# Design review: a minibinder against a bacterial DNA methyltransferase

Target, a bacterial DNA methyltransferase: MSGLMRGRARSMRHEPTEAEQRLWSLLRSRRFSGFKFRRQFPIGNYIADFICLDARLIIEADGGQHAESPHDLTRDTYLRAQNFHLLRLWNNDILARPDDVSETIWATLHEKPQ

Starting binder: MSEAERAVLESLRRRFERVLRVRGGRLDREDAEFLQEMLRARVERLVREYKEAGELDEEDVEELRRRLEEILREVERYQ

Computed backbone of the complex, before any changes:
Amino acid sequence: MSGLMRGRARSMRHEPTEAEQRLWSLLRSRRFSGFKFRRQFPIGNYIADFICLDARLIIEADGGQHAESPHDLTRDTYLRAQNFHLLRLWNNDILARPDDVSETIWATLHEKPQ
Amino acid sequence: MSEAERAVLESLRRRFERVLRVRGGRLDREDAEFLQEMLRARVERLVREYKEAGELDEEDVEELRRRLEEILREVERYQ
């Protein structure tokens, strides 16, 4: 039995991390009620952690592991080509500094894209 | 006032000004409530961090909380 098959199964689906649960709680708060966020949203051949279609914003929690993966670069290129802004937030920031995280999300949603 | 207290208040003012700038100087109810909630959370976090570092005493914290309430009331004036 190869570990490759076990690794594939894990990468296809995972349980939400603590940071992902915290981020979802922030995004569901009444403060963002004008923006509809969805979790684990299929788009192309990828899955977005959190997405607001109307604002064209994808938000993802980032543990910092393997941040330079070529798969991530290919995915990000595809998503940006679909006119999405990608916002990655460090797990530690989500857990330890939710005020900073909330301000960043708010500013991203309300600042005009250039 | 202590250096830590000044730093906290400056941080609050910068965030308030940023939100106002993004919204053109006027806040609807949702924005004002967001700003107030965010400023409260920021004070709670910074007070905890500075107290753990030994840079704020209880008198400083009480003054910061009074100053925070003044800022929160100021937010309402932009609605």

All structures and binding outcomes here were computed, and none was measured experimentally.

## 1. R45K

R45K was predicted to be unfavorable for binding. On binder helix 2, Arg45 had formed salt bridges with target Asp99 and Asp100 and lain against target Arg97 despite their like charges. The variant could not be placed reliably, which suggested that charge alone did not replace arginine's broad, flat guanidinium group.

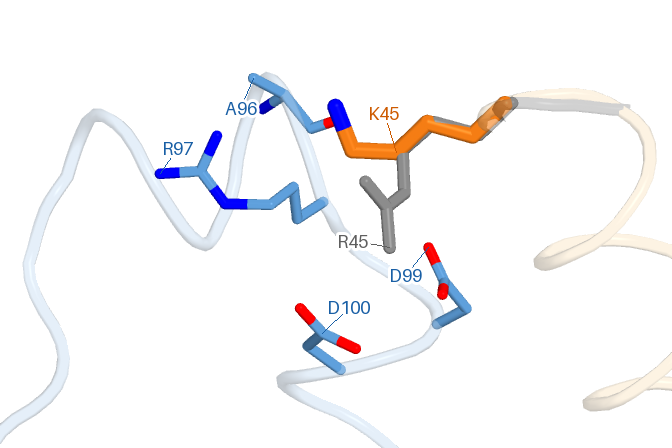
R45K overlaid on the earlier pose, with the old side chain gray, the new one orange, and target Ala96, Arg97, Asp99 and Asp100 blue. In every panel, a dashed line is a polar contact in that particular model; the text counts only contacts that most of the models share.

## 2. R23E

R23E, on binder helix 1, disfavored binding in the model. Arg23 had rested against target Trp106 and His110. Losing that packing may have hurt in this sequence, but the variant's pose was too uncertain to show what glutamate did.

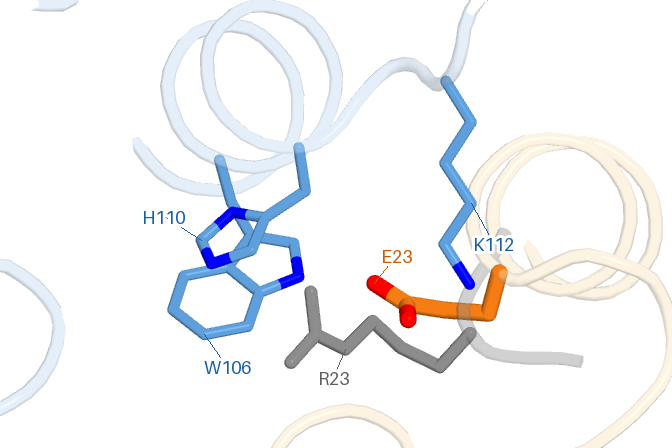
R23E beside target Trp106, His110 and Lys112.

## 3. D31S

I'd call D31S neutral for predicted binding, and it was not kept. Asp31 on binder helix 2 had hydrogen-bonded to target Trp106, which serine only grazed, so that bond seemed dispensable. Packing against target Asp99 also passed from binder Met38 to Arg45.

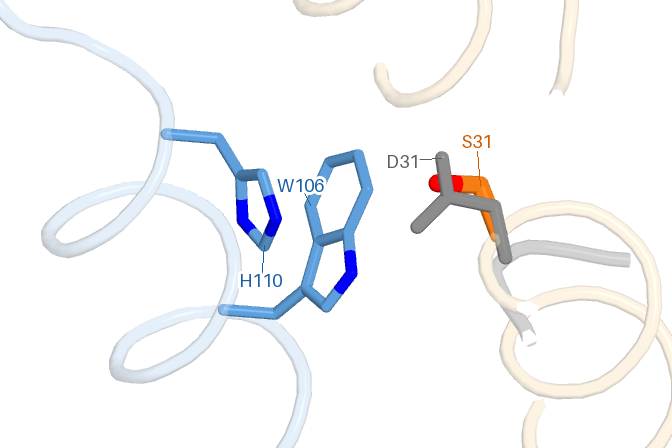
D31S beside target Trp106 and His110.

## 4. R15H and R23N

Against R15H plus R23N, the starting design remained the better predicted binder. Binder Arg15 had packed against target Glu103 and paired with its charge, while binder Arg23 had met target Trp106 and His110. No dependable pose emerged, and neither swap could be blamed separately.

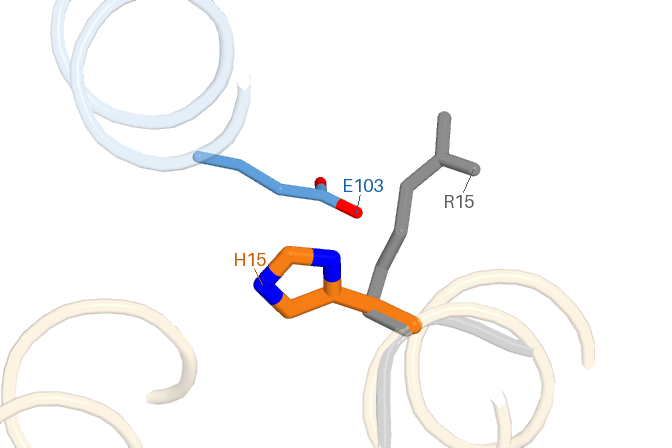
R15H overlaid on the earlier pose, near target Glu103.

## 5. M38L

In silico, the M38L variant's affinity improved greatly, and it became the working design. On binder helix 2, leucine packed against target Asp99 and Glu103 just as methionine had, so the contacts did not explain the gain. Its less flexible side chain may have filled the space at a lower entropic cost.

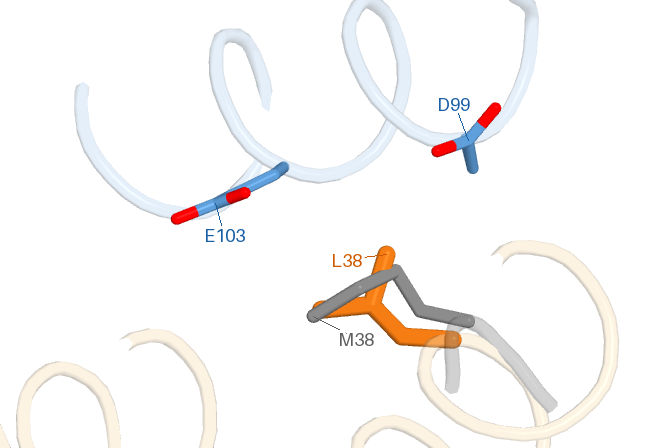
M38L beside target Asp99 and Glu103.

## 6. S11A

As for S11A, the variant was predicted to bind far more loosely. Ser11 on binder helix 1 had made no lasting contact with the target, yet the alanine variant had no reliable pose. The contacts offered no explanation.

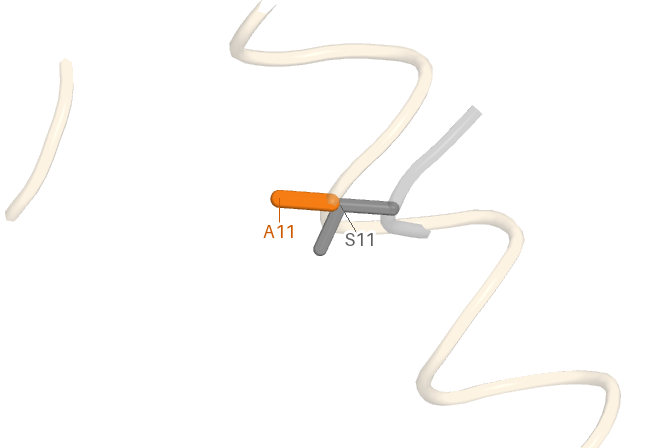
S11A, with no target residue close enough to draw.

## 7. E33Q

E33Q was computed to be neutral for binding and was set aside. Glutamate and glutamine at this site on binder helix 2 both merely brushed target Arg30, so the charge appeared to add little.

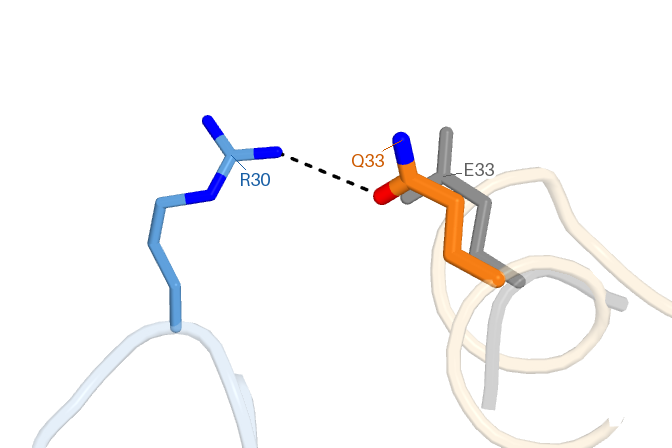
E33Q beside target Arg30.

## 8. D31F and E37R

Together, D31F and E37R on binder helix 2 strongly disfavored modeled binding and left the pose uncertain. Binder Asp31 had skimmed target Trp106 and His110, and binder Glu37 had formed a salt bridge with target Arg31. Repulsion between arginines or crowding by phenylalanine could have been responsible, but the swaps were not tried apart.

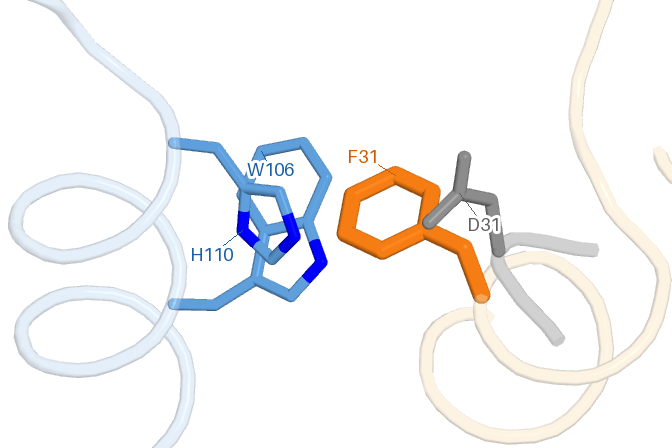
D31F overlaid on the earlier pose, near target Trp106 and His110.

## 9. R18T

I'd call R18T a heavy loser for predicted binding. Arg18 on binder helix 1 had formed a salt bridge with target Glu103. Short, uncharged threonine presumably could not replace it, although the variant gave no trustworthy structure to check.

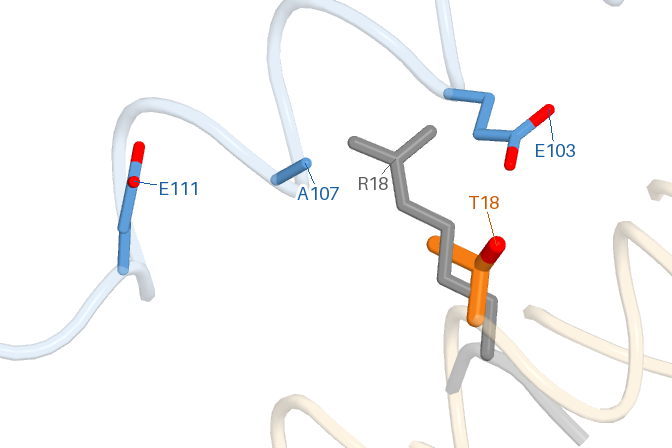
R18T beside target Glu103, Ala107 and Glu111.

## 10. V19D

Against V19D, the working design stayed the better predicted binder by far. Val19 on binder helix 1 had packed against target Trp106, and the variant found no convincing placement. Burying a carboxylate against the indole ring probably carried a steep desolvation cost.

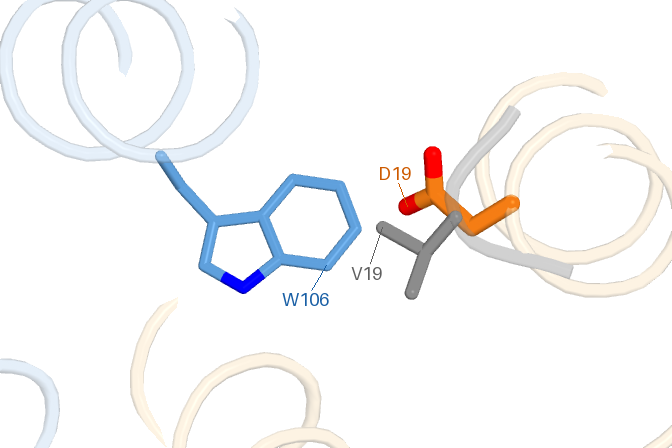
V19D overlaid on the earlier pose, near target Trp106.

## 11. L38Y

The L38Y variant's computed affinity declined sharply relative to the working design. Binder Leu38 had sat against Asp99 and Glu103 on the target helix. Tyrosine's rigid ring was plausibly too large for that space, though the variant's pose was unresolved.

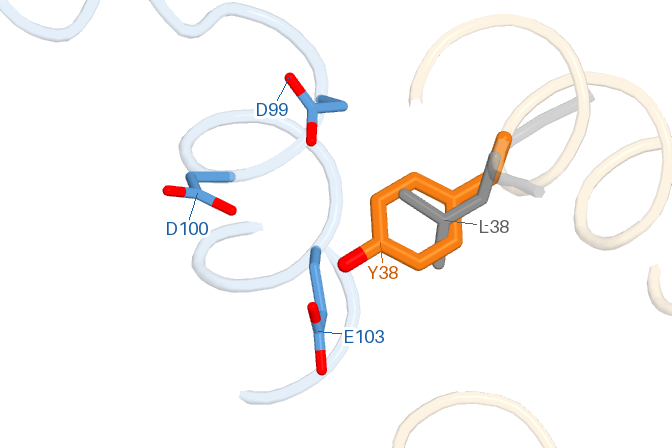
L38Y overlaid on the earlier pose, near target Asp99, Asp100 and Glu103.

## 12. R42K

With R42K, the binder was predicted to hold the target more tightly, and the swap was kept. On binder helix 2, Arg42 had bridged to target Asp99 and Asp100, whereas lysine paired only with Asp100. However, binder Arg15 gained salt bridges to both aspartates and binder Ala41 settled against target Asp99, so the benefit may have come from rearranged neighbors.

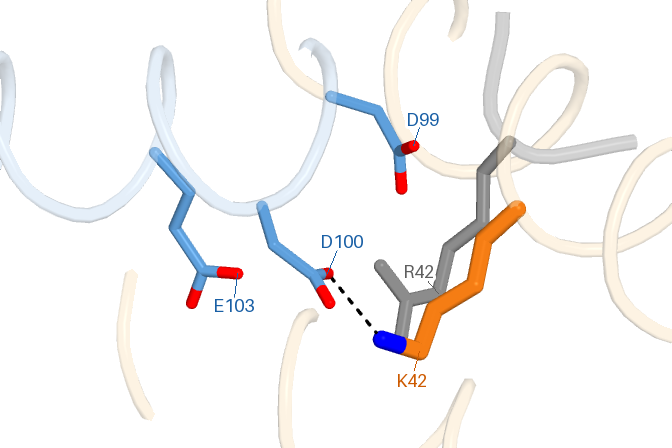
R42K beside target Asp99, Asp100 and Glu103.

## 13. R15I

R15I was favorable for predicted binding and joined the working design. On binder helix 1, isoleucine gave up salt bridges to target Asp99, Asp100 and Glu103 but still packed against Glu103. Target Asp99 gained a salt bridge from binder Lys42 and packing from binder Arg45, while losing binder Ala41. Binder Glu33 also paired with target Arg30. Position 15 apparently needed packing more than charge.

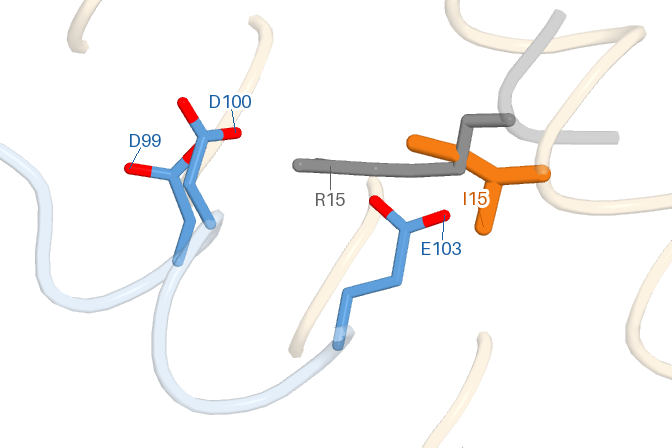
R15I beside target Asp99, Asp100 and Glu103.

## 14. V19I

V19I had a neutral influence on modeled binding, so the working design kept valine. Both side chains lay against target Trp106, and the extra carbon brought no new contact.

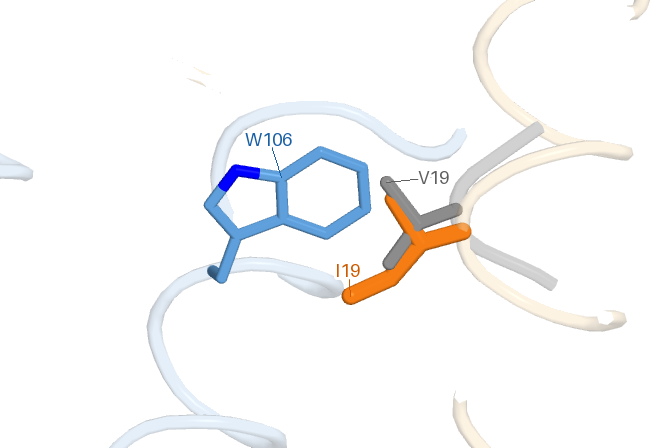
V19I beside target Trp106.

## 15. I15M

I'd call I15M a winner for predicted binding, and it was carried forward. Methionine still packed against target Glu103. Binder Arg18 gained packing against that glutamate but lost a salt bridge to target Glu111. Binder Val22 reached target Ala107, while binder Arg45 stopped packing against target Asp99. The unbranched side chain may have let helix 1 seat better.

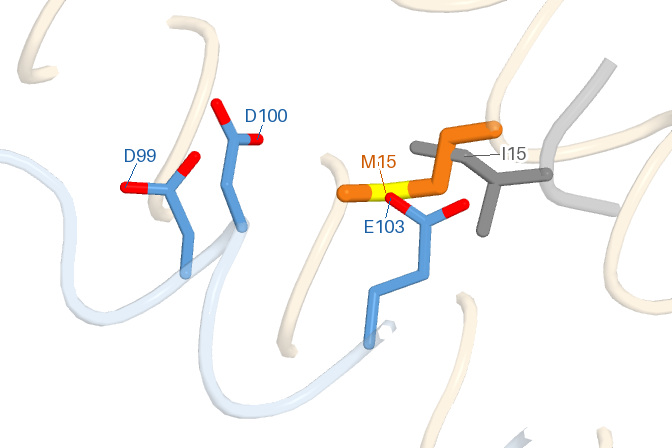
I15M beside target Asp99, Asp100 and Glu103.

## 16. E33D

With E33D, the working design was matched as a predicted binder and stayed unchanged. Neither acid at binder position 33 held a steady target contact, consistent with a peripheral site.

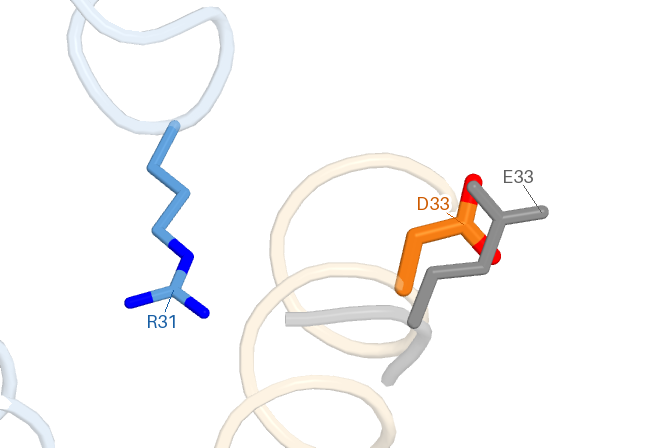
E33D beside target Arg31.

## 17. V19I and R23E

In silico, affinity improved with V19I plus R23E, and both entered the working design. Binder Ile19 packed against target Glu103 as well as Trp106. Binder Glu23 kept arginine's packing against target His110, lost that against Trp106, and hydrogen-bonded to target Ser33, Trp106 and His110.

Elsewhere, binder Arg18, Asp31 and Phe34 gained packing against target Ala107, Trp106 and Phe32, respectively. Binder Val22 left target Trp106, and binder Leu38 left target Asp99 and Glu103. In earlier designs, V19I alone had been neutral and R23E alone unfavorable, so the gain probably depended on their pairing or on the swaps adopted in between.

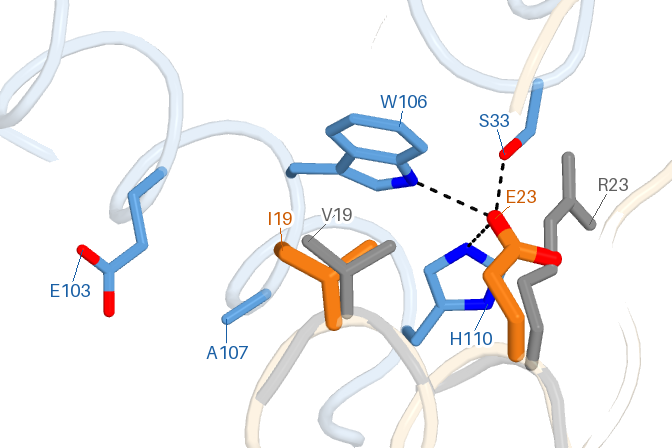
V19I and R23E near target Ser33, Glu103, Trp106, Ala107 and His110, with the old binder overlaid on the new pose.

## 18. F34Y

As for F34Y, the variant was expected to bind more loosely and was dropped. On binder helix 2, tyrosine kept the packing against target Arg31 and Trp106 and added a hydrogen bond to target Ser102, but lost contact with target Phe32. The new bond apparently did not repay the lost aromatic packing.

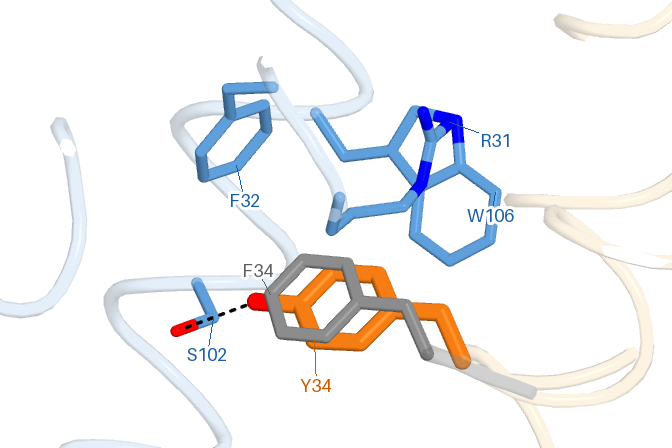
F34Y beside target Arg31, Phe32, Ser102 and Trp106.

## 19. V22A

V22A was neutral for predicted binding and was not adopted. On binder helix 1, alanine lost valine's contact with target Ala107 but kept the packing and backbone hydrogen bond with target His110. The larger side chain seemed to matter little.

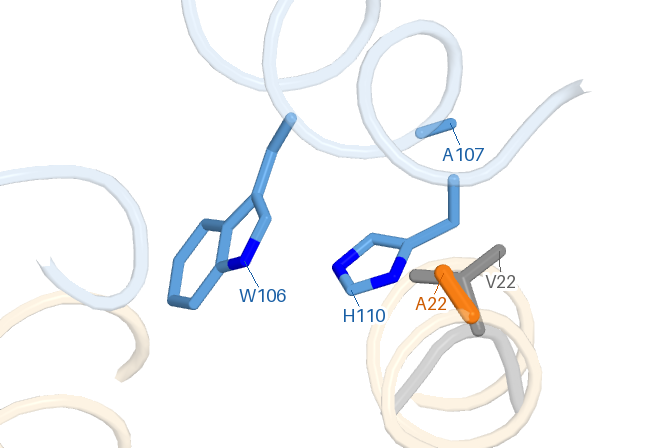
V22A beside target Trp106, Ala107 and His110.

## The final design and what the predictions favored

The best design was variant 17, which carried R15M, V19I, R23E, M38L and R42K and was predicted to bind far better than the start.

Final binder: MSEAERAVLESLRRMFERILRVEGGRLDREDAEFLQELLRAKVERLVREYKEAGELDEEDVEELRRRLEEILREVERYQ

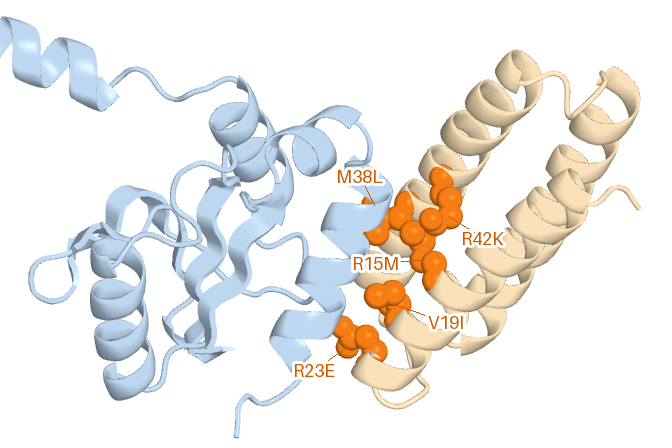
The final complex, with the target pale blue, the binder pale orange and the side chains changed from the start as orange spheres.

The predictions favored a binder that surrounded target Trp106 with nonpolar side chains, here Ile19, Phe34, Leu35 and Leu38, the last also meeting target Ser102. Binder position 19 accepted valine or isoleucine, position 34 preferred phenylalanine, and position 38 did best with leucine. Beside target Glu103, methionine was the best residue tried at binder position 15.

Around that core, the models favored complementary charges: binder Arg18 against target Glu103, and binder Lys42 and Arg45 against target Asp99 and Asp100. Arginine and lysine were not interchangeable. Binder Glu37 paired with target Arg31, though it was never changed alone. Binder Glu23 hydrogen-bonded to target Ser33, Trp106 and His110, but was favored only in the later design, alongside Ile19.

Binder positions 22, 31 and 33 tolerated modest swaps. The predictions argued against aspartate at binder position 19, tyrosine at 34 or 38, threonine at 18, lysine at 45, the pairs R15H with R23N and D31F with E37R, and, for reasons the contacts did not reveal, alanine at 11.